# Interface mutations in a minibinder against phage repressor protein C

Target, from phage repressor protein C with HTH and peptidase S24 domain: MLSHHQLWAAIDALAEMHSLTPSGLARRAGLDATSFNKSKRTSPDGRPRWPSTESLAKILSATGVTLDEMVSLISGSASKGQTVPLIGFAKAGAGGYFDDAGFPQGEGWEEIAVPPGTPEGSYALQVQGDSMLPLYRDGDILIVDPSASVRKGDRVVVRTRGGEVTAKLLAARTSEAVELVSLNPEHPNRTIPMREVEWIARIIWASQ

Starting design, a 66-residue minibinder: RRVYSPYQREFHRQVRNYLRRKPGLFKTEEDFDEYLDEIDEEAKKRGVSFDEEFYSQFLDFILKNQ

Here is the predicted structure of the unmutated complex.
């Protein structure tokens, strides 16, 4: 949703104007430090989440930014191309690069351009190795939407609590487990207990 | 009528002032308060929060008038 993206981009720009991170802006306004995390900008079913009007009012008060200036930031965001962070499989398997909901966190990511309207919180994952042949080759870029609902037949990325990250076809999801079909026939199908799944996210697009 | 925090009341005042630049909109505080009531009613009808409906209408206005 374009207007949802534009509002959150304006909040990010307001933070940047004051040399603050989103969490720094939230703290300055007397809000929970995670209020503006990317993982809180969409619901688990992919619906947009909006900052409360009270939260917006507090950040304007704390920074001295007028509503006219905020409107200008919102309007200016409409003309910019959208980017997402680019993440390699090695970093995806390492701890600390994702929050509990499967959204990337941290700084210094290389970014790549995506079509306008790409869901907020999406990221690019670069394929390493041959486990996804023949569909995805080493170096291919997958666009991943952690906020999207996952359904039988979707291509997904799964991270286990042990730190394994893999891309598979979702064959079934129950309250107790996920059943994953390997995209490469040389790799076994898997059933992972839900308690061992840290997060699962939908692949919405793949490069070539 | 929905109760608003002091922060929200100041924000609403700023929004009203922004929207008054169009002739005929919200000349009195009561006209704007009635508009906020209509947003609250529409949000309940749609099953969304007040804030979501407010943003939908306000952002639609500002992006169409750029």
């Amino acid at each position: 949703m374009l207007s949802h993206h534009q509002l959150w981009a304006a909040i990010d720009a307001l933070a940047e104007m004051h040399s603050l991170t989103p969490s720094g802006l939230a703290r300055r306004a007397g809000l929970d430090a995670t209020s503006f995390n990317k993982s809180k900008r969409t619901s688990p079913d992919g619906r947009p989440r909006w900052p409360s009007t009270e939260s917006l009012a507090k950040i304007l008060s704390a920074t001295g930014v007028t509503l006219d200036e905020m409107v200008s930031l919102i309007s200016g965001s409409a003309s910019k191309g959208q980017t997402v962070p680019l993440i390699g499989f090695a970093k995806a398997g390492a701890g600390g690069y994702f929050d509990d909901a499967g959204f990337p966190q941290g700084e210094g990511w290389e970014e790549i351009a995506v079509p306008p309207g790409t869901p907020e919180g999406s990221y690019a994952l670069q394929v390493q190795g041959d486990s996804m042949l023949p569909l995805y080759r080493d170096g291919d870029i997958l666009i991943v939407d952690p906020s999207a609902s996952v359904r039988k037949g979707d291509r997904v990325v799964v991270r286990t609590r042990g730190g394994e990250v893999t891309a598979k076809l979702l064959a079934a999801r129950t309250s107790e487990a996920v059943e994953l079909v390997s995209l490469n026939p040389e790799h076994p199908n898997r059933t992972i207990p839900m308690r061992e799944v840290e997060w699962i996210a939908r692949i919405i697009w793949a490069s070539q | 009528r929905r109760v608003y925090s002091p922060y929200q009341r100041e924000f609403h005042r700023q929004v009203r002032n922004y929207l008054r630049r169009k002739p005929g909109l919200f000349k009195t505080e009561e006209d704007f308060d009635e508009y906020l009531d209509e947003i609250d009613e529409e949000a309940k009808k749609r099953g969304v929060s007040f804030d979501e409906e407010f943003y939908s209408q306000f952002l639609d206005f500002i992006l169409k008038n750029q």

The site is a largely helical, nonpolar surface that includes target Leu7, Leu56, Ala57, Leu67, Val71 and Ile74. Beside these lie the target's Trp50–Ser52 loop and polar residues such as Thr53, Asp68 and Ser75. The binder engages the site mainly through helices 1 and 3.

All structures and binding outcomes described here are computed rather than measured. Each candidate is built on the running best, initially the starting design, and compared with it.

## 1. F11W/R21Y/Q66I

Binder Phe11 rests against target Thr53, Leu56, Ala57 and Leu60, Arg21 forms a salt bridge with target Asp68, and Gln66 hydrogen-bonds to target Ser75. Mutating all three gives a predicted loss. Trp11 misses Leu60, Tyr21 has no steady partner, and Ile66 touches Ser75 without bonding to it. Either the lost polar interactions or the bulkier ring could be responsible.

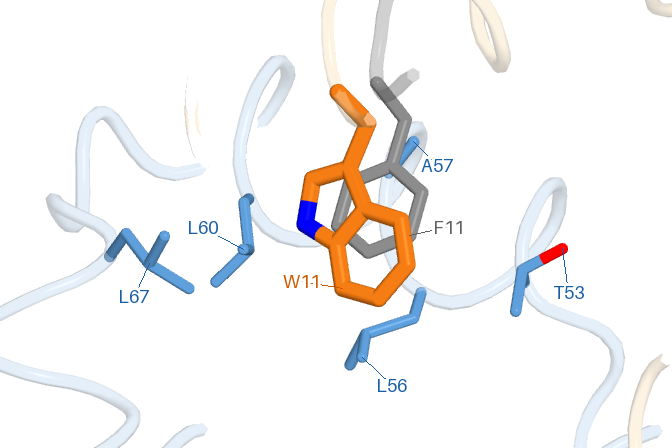
F11W with target Thr53, Leu56, Ala57 and Leu60, showing the old side chain in gray, the new in orange and target residues in blue. Here and below, any dashes link polar atoms that lie close in one sampled model; the text follows the consensus of the predictions, so the two can differ.

## 2. E52R

Binder Glu52 lies against target Trp50. Reversing its charge is predicted to be severely damaging, and the candidate cannot be placed reliably on the target. A long, positive side chain may be a poor match for this loop.

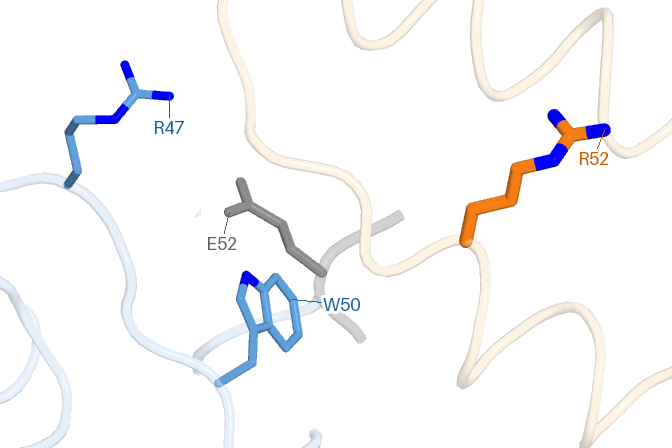
E52R overlaid on the earlier pose, with target Arg47 and Trp50.

## 3. Y7L/D51Y/F54S

Binder Tyr7 contacts target Ala57, Lys58 and Ser61. Binder Asp51 and Phe54 both meet target Thr53, the aspartate hydrogen-bonding to its side chain and backbone. Predicted affinity decreases sharply, and no well-defined complex emerges. Disruption around Thr53 is plausible, although the three effects cannot be separated.

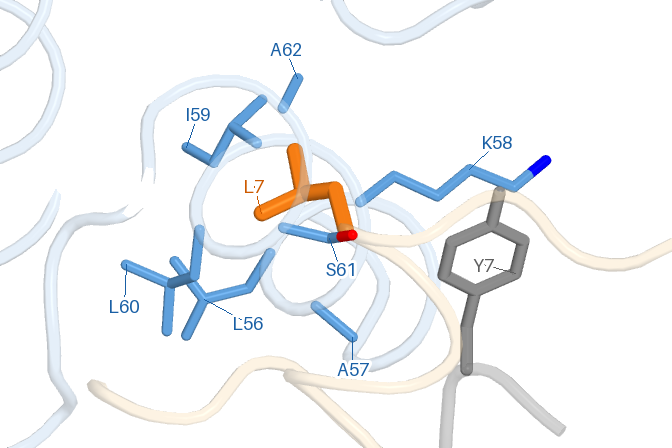
Y7L overlaid on the earlier pose, with target Ala57, Lys58 and Ser61.

## 4. I62E/L63Y

In helix 3, binder Ile62 covers target Val71 and Ile74, while Leu63 meets target Ser3 and Gln6. The double mutation is computed to be unfavorable. Glu62 only grazes Val71, and Tyr63 makes no lasting contact. A carboxylate probably suits the nonpolar patch poorly, and the tyrosine may not fit the space leucine leaves.

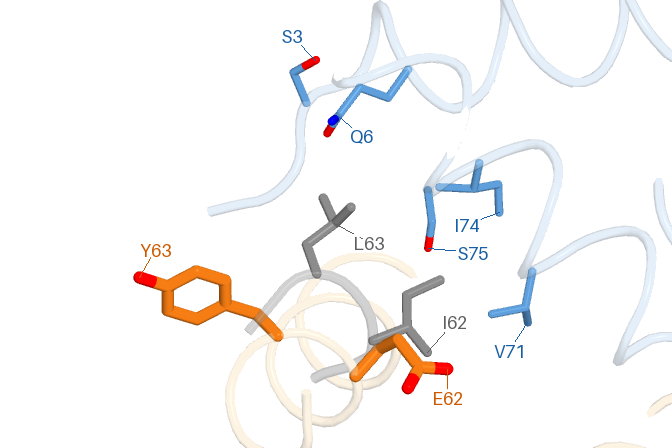
I62E/L63Y with target Ser3, Gln6, Val71 and Ile74.

## 5. Y55D

Binder Tyr55 nestles among target Leu7, Leu56 and the stretch from Trp50 to Thr53, hydrogen-bonding to the backbone of Pro51 and Ser52. Aspartate brings a large predicted loss, leaving the binding mode uncertain. It likely vacates nonpolar space while placing a charge where shedding water is costly.

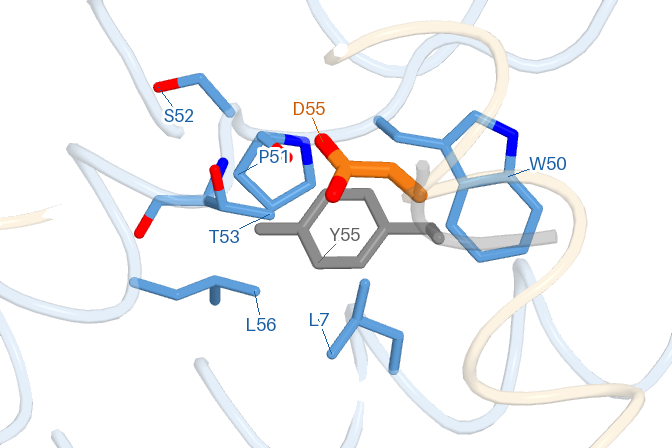
Y55D with target Leu7, Trp50, Pro51 and Leu56.

## 6. V15N

Binder Val15 touches target Leu67. With asparagine here, predicted affinity decreases. Asn15 still reaches the leucine, so the contacts alone offer no explanation, but a polar amide is presumably a poorer partner for a hydrocarbon side chain.

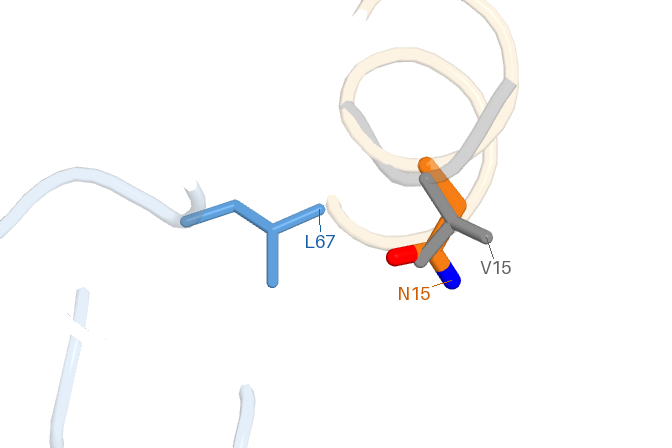
V15N beside target Leu67, with the old binder overlaid on the new pose.

## 7. L59I

Binder Leu59 sits among target Ser3, Leu7, Trp50 and Ile74. Its isomer isoleucine is predicted to be advantageous, and L59I enters the running best. Ile59 gives up Trp50 but keeps the other partners, while binder Glu52 gains a hydrogen bond to that tryptophan and binder Leu63 leaves target Gln6. Branching closer to the backbone may let the neighboring side chains settle more favorably.

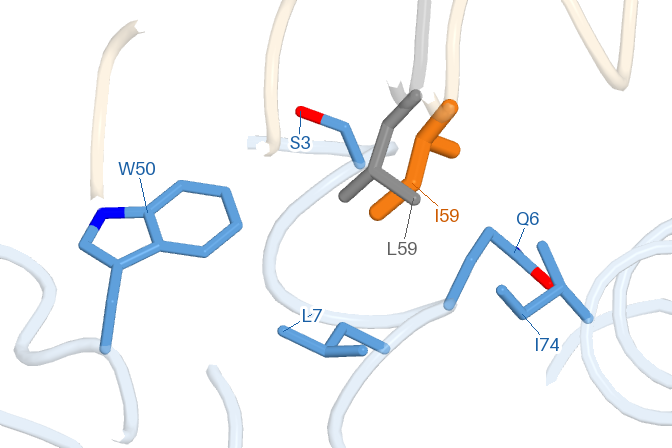
L59I with target Ser3, Leu7, Trp50 and Ile74.

## 8. Y7W/F54T

In the running best, binder Tyr7 lies along target Glu54, Ala57 and Lys58, and binder Phe54 abuts target Thr53. The pair of mutations is predicted to be damaging. Trp7 adds target Ser61, but Thr54 scarcely reaches Thr53, which also loses its hydrogen bond to binder Gln8. Contacts with target Ile74 and Ser75 lapse too, suggesting a looser fit overall.

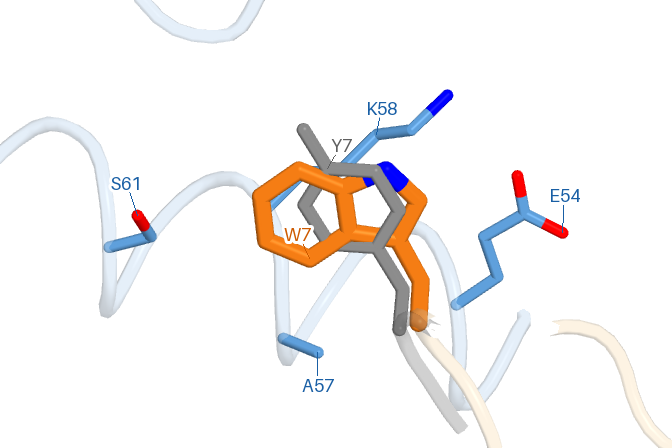
Y7W with target Glu54, Ala57, Lys58 and Ser61.

## 9. Y7K/Y18H/V48Q

Binder Tyr7 contacts target Glu54, Ala57 and Lys58, Tyr18 covers target Leu67 and Val71, and the loop residue Val48 has no steady target partner. This combination is computed to be strongly unfavorable. Lys7 loses Ala57, His18 trades Leu67 for a hydrogen bond to target Asp68, and Gln48 stays unengaged. The bond from binder Glu52 to target Trp50 also disappears. Removing both tyrosine rings may cost more than the new bond returns.

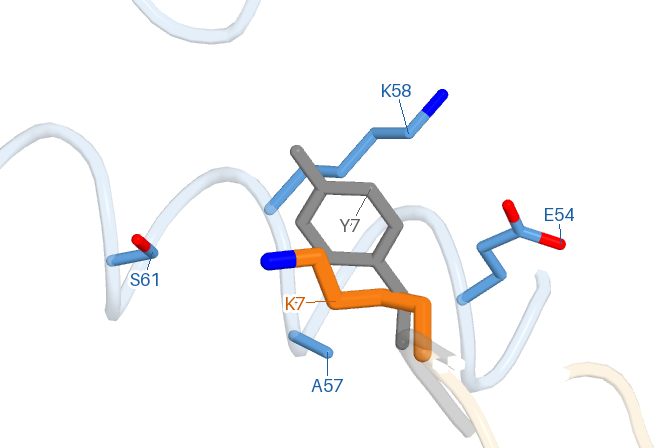
Y7K with target Glu54, Ala57 and Lys58.

## 10. Y18F/E52D

Binder Tyr18 leans on target Leu67 and Val71, and Glu52 hydrogen-bonds to target Trp50. These two conservative mutations produce a predicted loss. Phe18 keeps both partners, whereas Asp52 touches Trp50 without the bond. The shorter acid is a plausible cause, though the missing tyrosine hydroxyl may also matter.

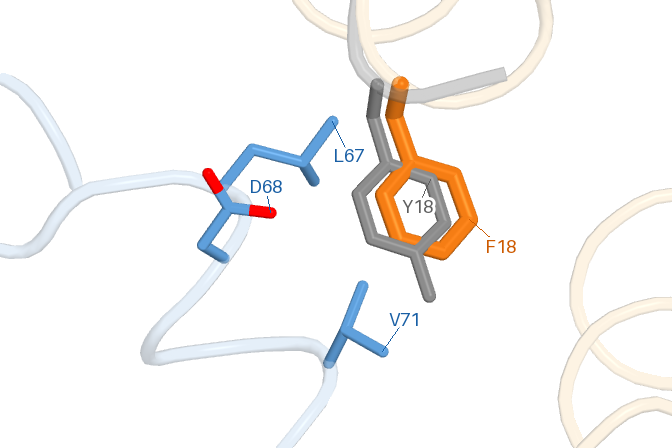
Y18F with target Leu67, Asp68 and Val71.

## 11. Q14N/V15M/E52M

Binder Gln14 and Val15 both touch target Leu67, while Glu52 bonds to target Trp50. Predicted affinity decreases steeply, and no dependable arrangement of the two chains is found. Methionine cannot reproduce the carboxylate's hydrogen bonding, and the fit around Leu67 may suffer as well.

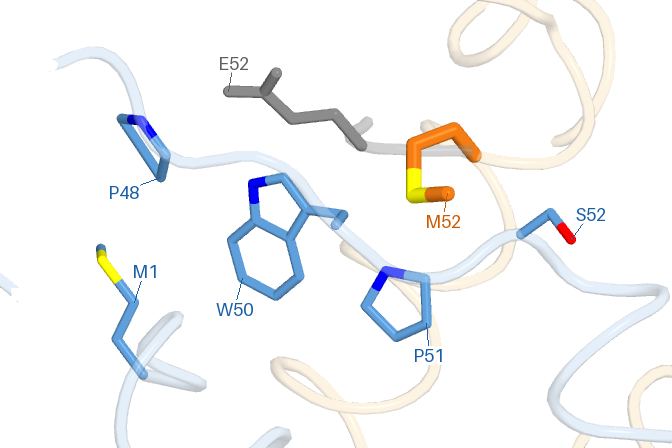
E52M with target Pro48, Trp50, Pro51 and Ser52.

## 12. Q14H/R21N

Along helix 1, binder Gln14 contacts target Leu67 and Arg21 pairs with target Asp68. Replacing both is predicted to be highly damaging, with the binder's position left unresolved. The short, neutral Asn21 cannot form a salt bridge, a likely cost shared with candidate 1, but His14 could contribute.

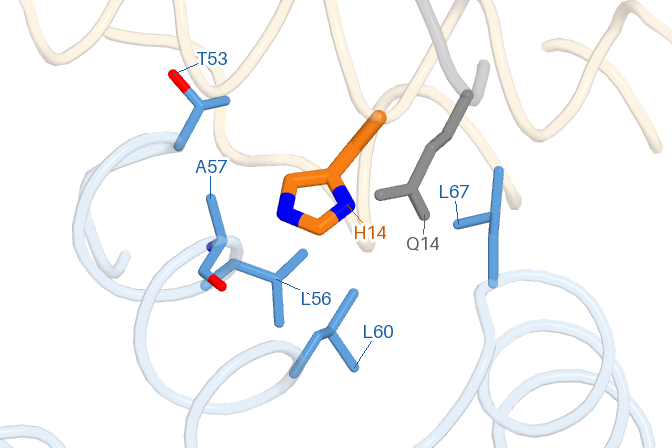
Q14H overlaid on the earlier pose, with target Leu56, Leu60 and Leu67.

## 13. D51H/Y55L

Binder Asp51 hydrogen-bonds to target Thr53, and Tyr55 lies among target Leu7, Trp50 and Leu56 while bonding to the backbone from Pro51 to Thr53. The result is a predicted gain, and both mutations are carried forward. His51 bonds to the side chain and backbone of Thr53. Leu55 retains most of the tyrosine's packing without its hydrogen bonds. Binder Phe11 also gains target Leu67, and binder Ser56 gains Trp50. Neither mutation is isolated, but the contrast with Y55D suggests that position 55 chiefly needs nonpolar bulk.

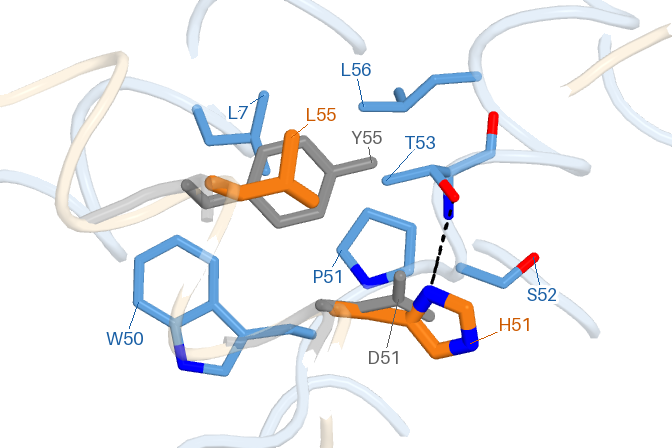
D51H/Y55L with target Leu7, Trp50, Ser52, Thr53 and Leu56.

## 14. Q14L/H51D

Binder Gln14 touches target Leu67, and His51, which here reverts to aspartate, contacts target Ser52 and bonds to Thr53. The candidate is computed to be very unfavorable and has no convincing docked structure. Histidine may support the Leu55 design in this setting, or Leu14 may disturb it; the cause is unresolved.

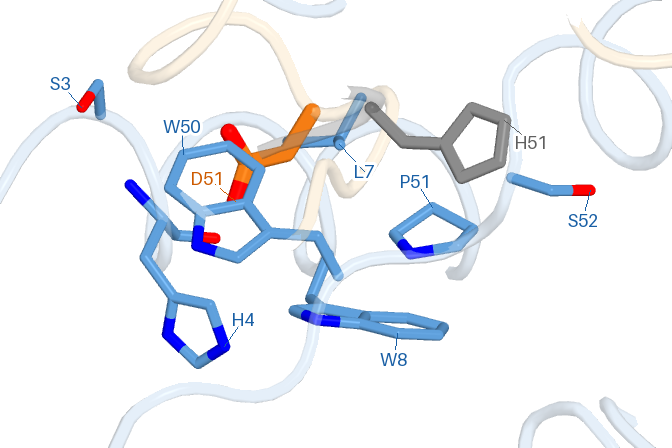
H51D overlaid on the earlier pose, with target Trp50, Pro51 and Ser52.

## 15. Q14L/P23Y/H51D

The same mutations, facing target Leu67 and Thr53, are now joined by one at binder Pro23, a helix 1 residue without steady target contact. Predicted affinity increases, and all three pass into the running best. Leu14 rests on Leu67, and Asp51 keeps the hydrogen bonds to Thr53. Binder Tyr18 gains target Leu67 and Asp68, and binder Tyr7 gains target Glu54, while binder Gln8 disengages.

Tyr23 has no consistent target partner either, yet it alone distinguishes this candidate from candidate 14. Its effect is probably indirect: replacing proline, which restricts the backbone and lacks an amide hydrogen, may change how helix 1 is presented.

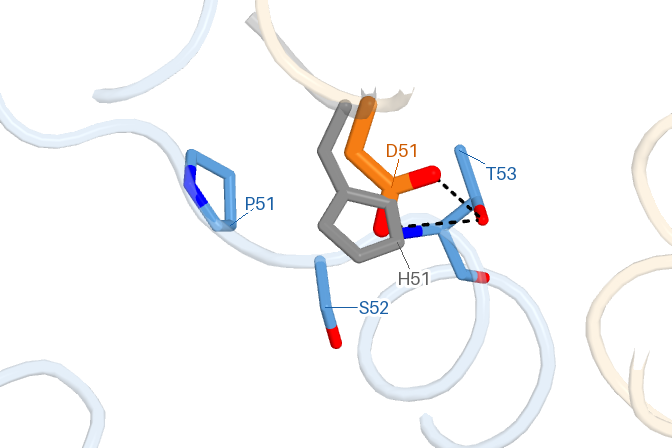
H51D with target Pro51, Ser52 and Thr53.

## 16. D60E

Binder Asp60 hydrogen-bonds to target Ser3. The longer acid is predicted to be tolerated, with essentially no change, and the running best keeps aspartate. Glu60 merely brushes target Met1 and Ser3, which suggests that the bond contributes little.

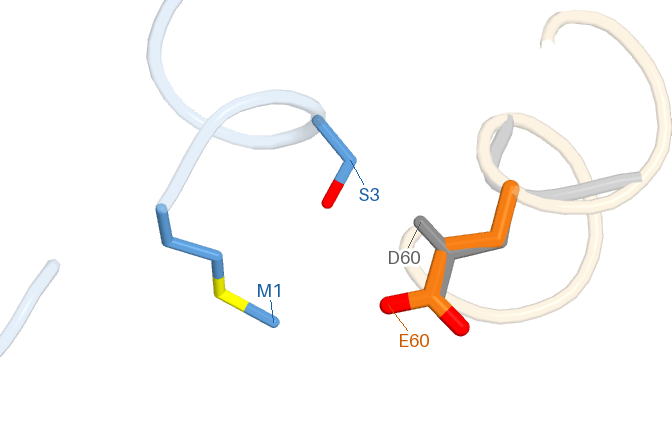
D60E with target Met1 and Ser3.

## 17. F11L/L55V

Binder Phe11 spans target Thr53, Leu56, Ala57 and Leu67, while Leu55 meets target Trp50, Thr53 and Leu56. Shrinking both gives a large predicted loss. Leu11 no longer reaches Ala57 or Leu67, and Val55 loses Thr53. Together they probably underfill the center of the interface, despite new binder contacts with target Ile74.

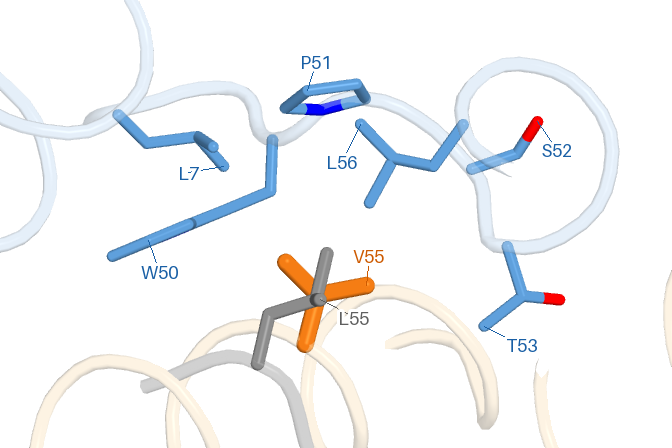
L55V with target Trp50, Thr53 and Leu56.

## The best design and what the target favors

Candidate 15 is the overall best: RRVYSPYQREFHRLVRNYLRRKYGLFKTEEDFDEYLDEIDEEAKKRGVSFDEEFLSQFIDFILKNQ

It carries Q14L/P23Y/Y55L/L59I, with position 51 back at its original aspartate. Its interface is modelled with confidence, and its predicted gain over the start is large.

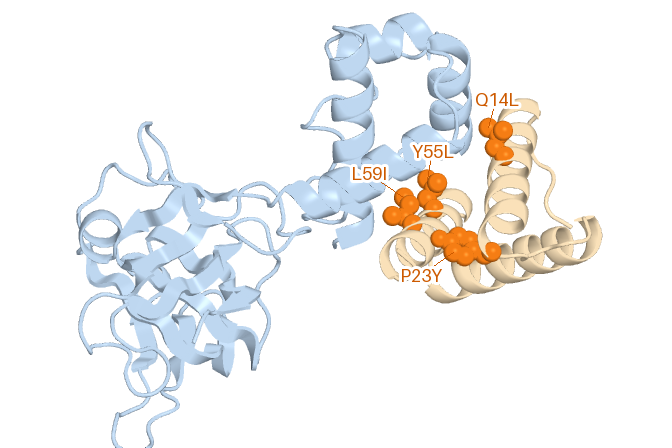
The final complex, with the target pale blue, the binder pale orange and side chains that differ from the start as orange spheres.

The predictions favor a well-filled nonpolar center. Binder Phe11 and Leu55 cover target Thr53 and Leu56, and isoleucine is preferred to leucine at binder position 59, against target Leu7 and Ile74. Binder Leu14, Val15, Tyr18, Phe58 and Ile62 extend this surface over target Leu67 and Val71, while the rings of binder Tyr7 and Phe54 flank the center.

Around that core, the favored design keeps a hydrogen-bonding residue at position 51 for target Thr53, glutamate at 52 beside target Trp50, and positive Arg21 and Lys22 opposite target Asp68. Tyrosine is preferred to proline at binder position 23, at least alongside Leu14, Asp51 and Leu55.

Single mutations in the binder argue against asparagine at 15, arginine at 52 and aspartate at 55. With less certainty, since the mutations come in groups, the predictions also disfavor shrinking positions 11 and 55 together, removing the ring at 54, placing a charge at 62 and giving up the salt bridge at 21.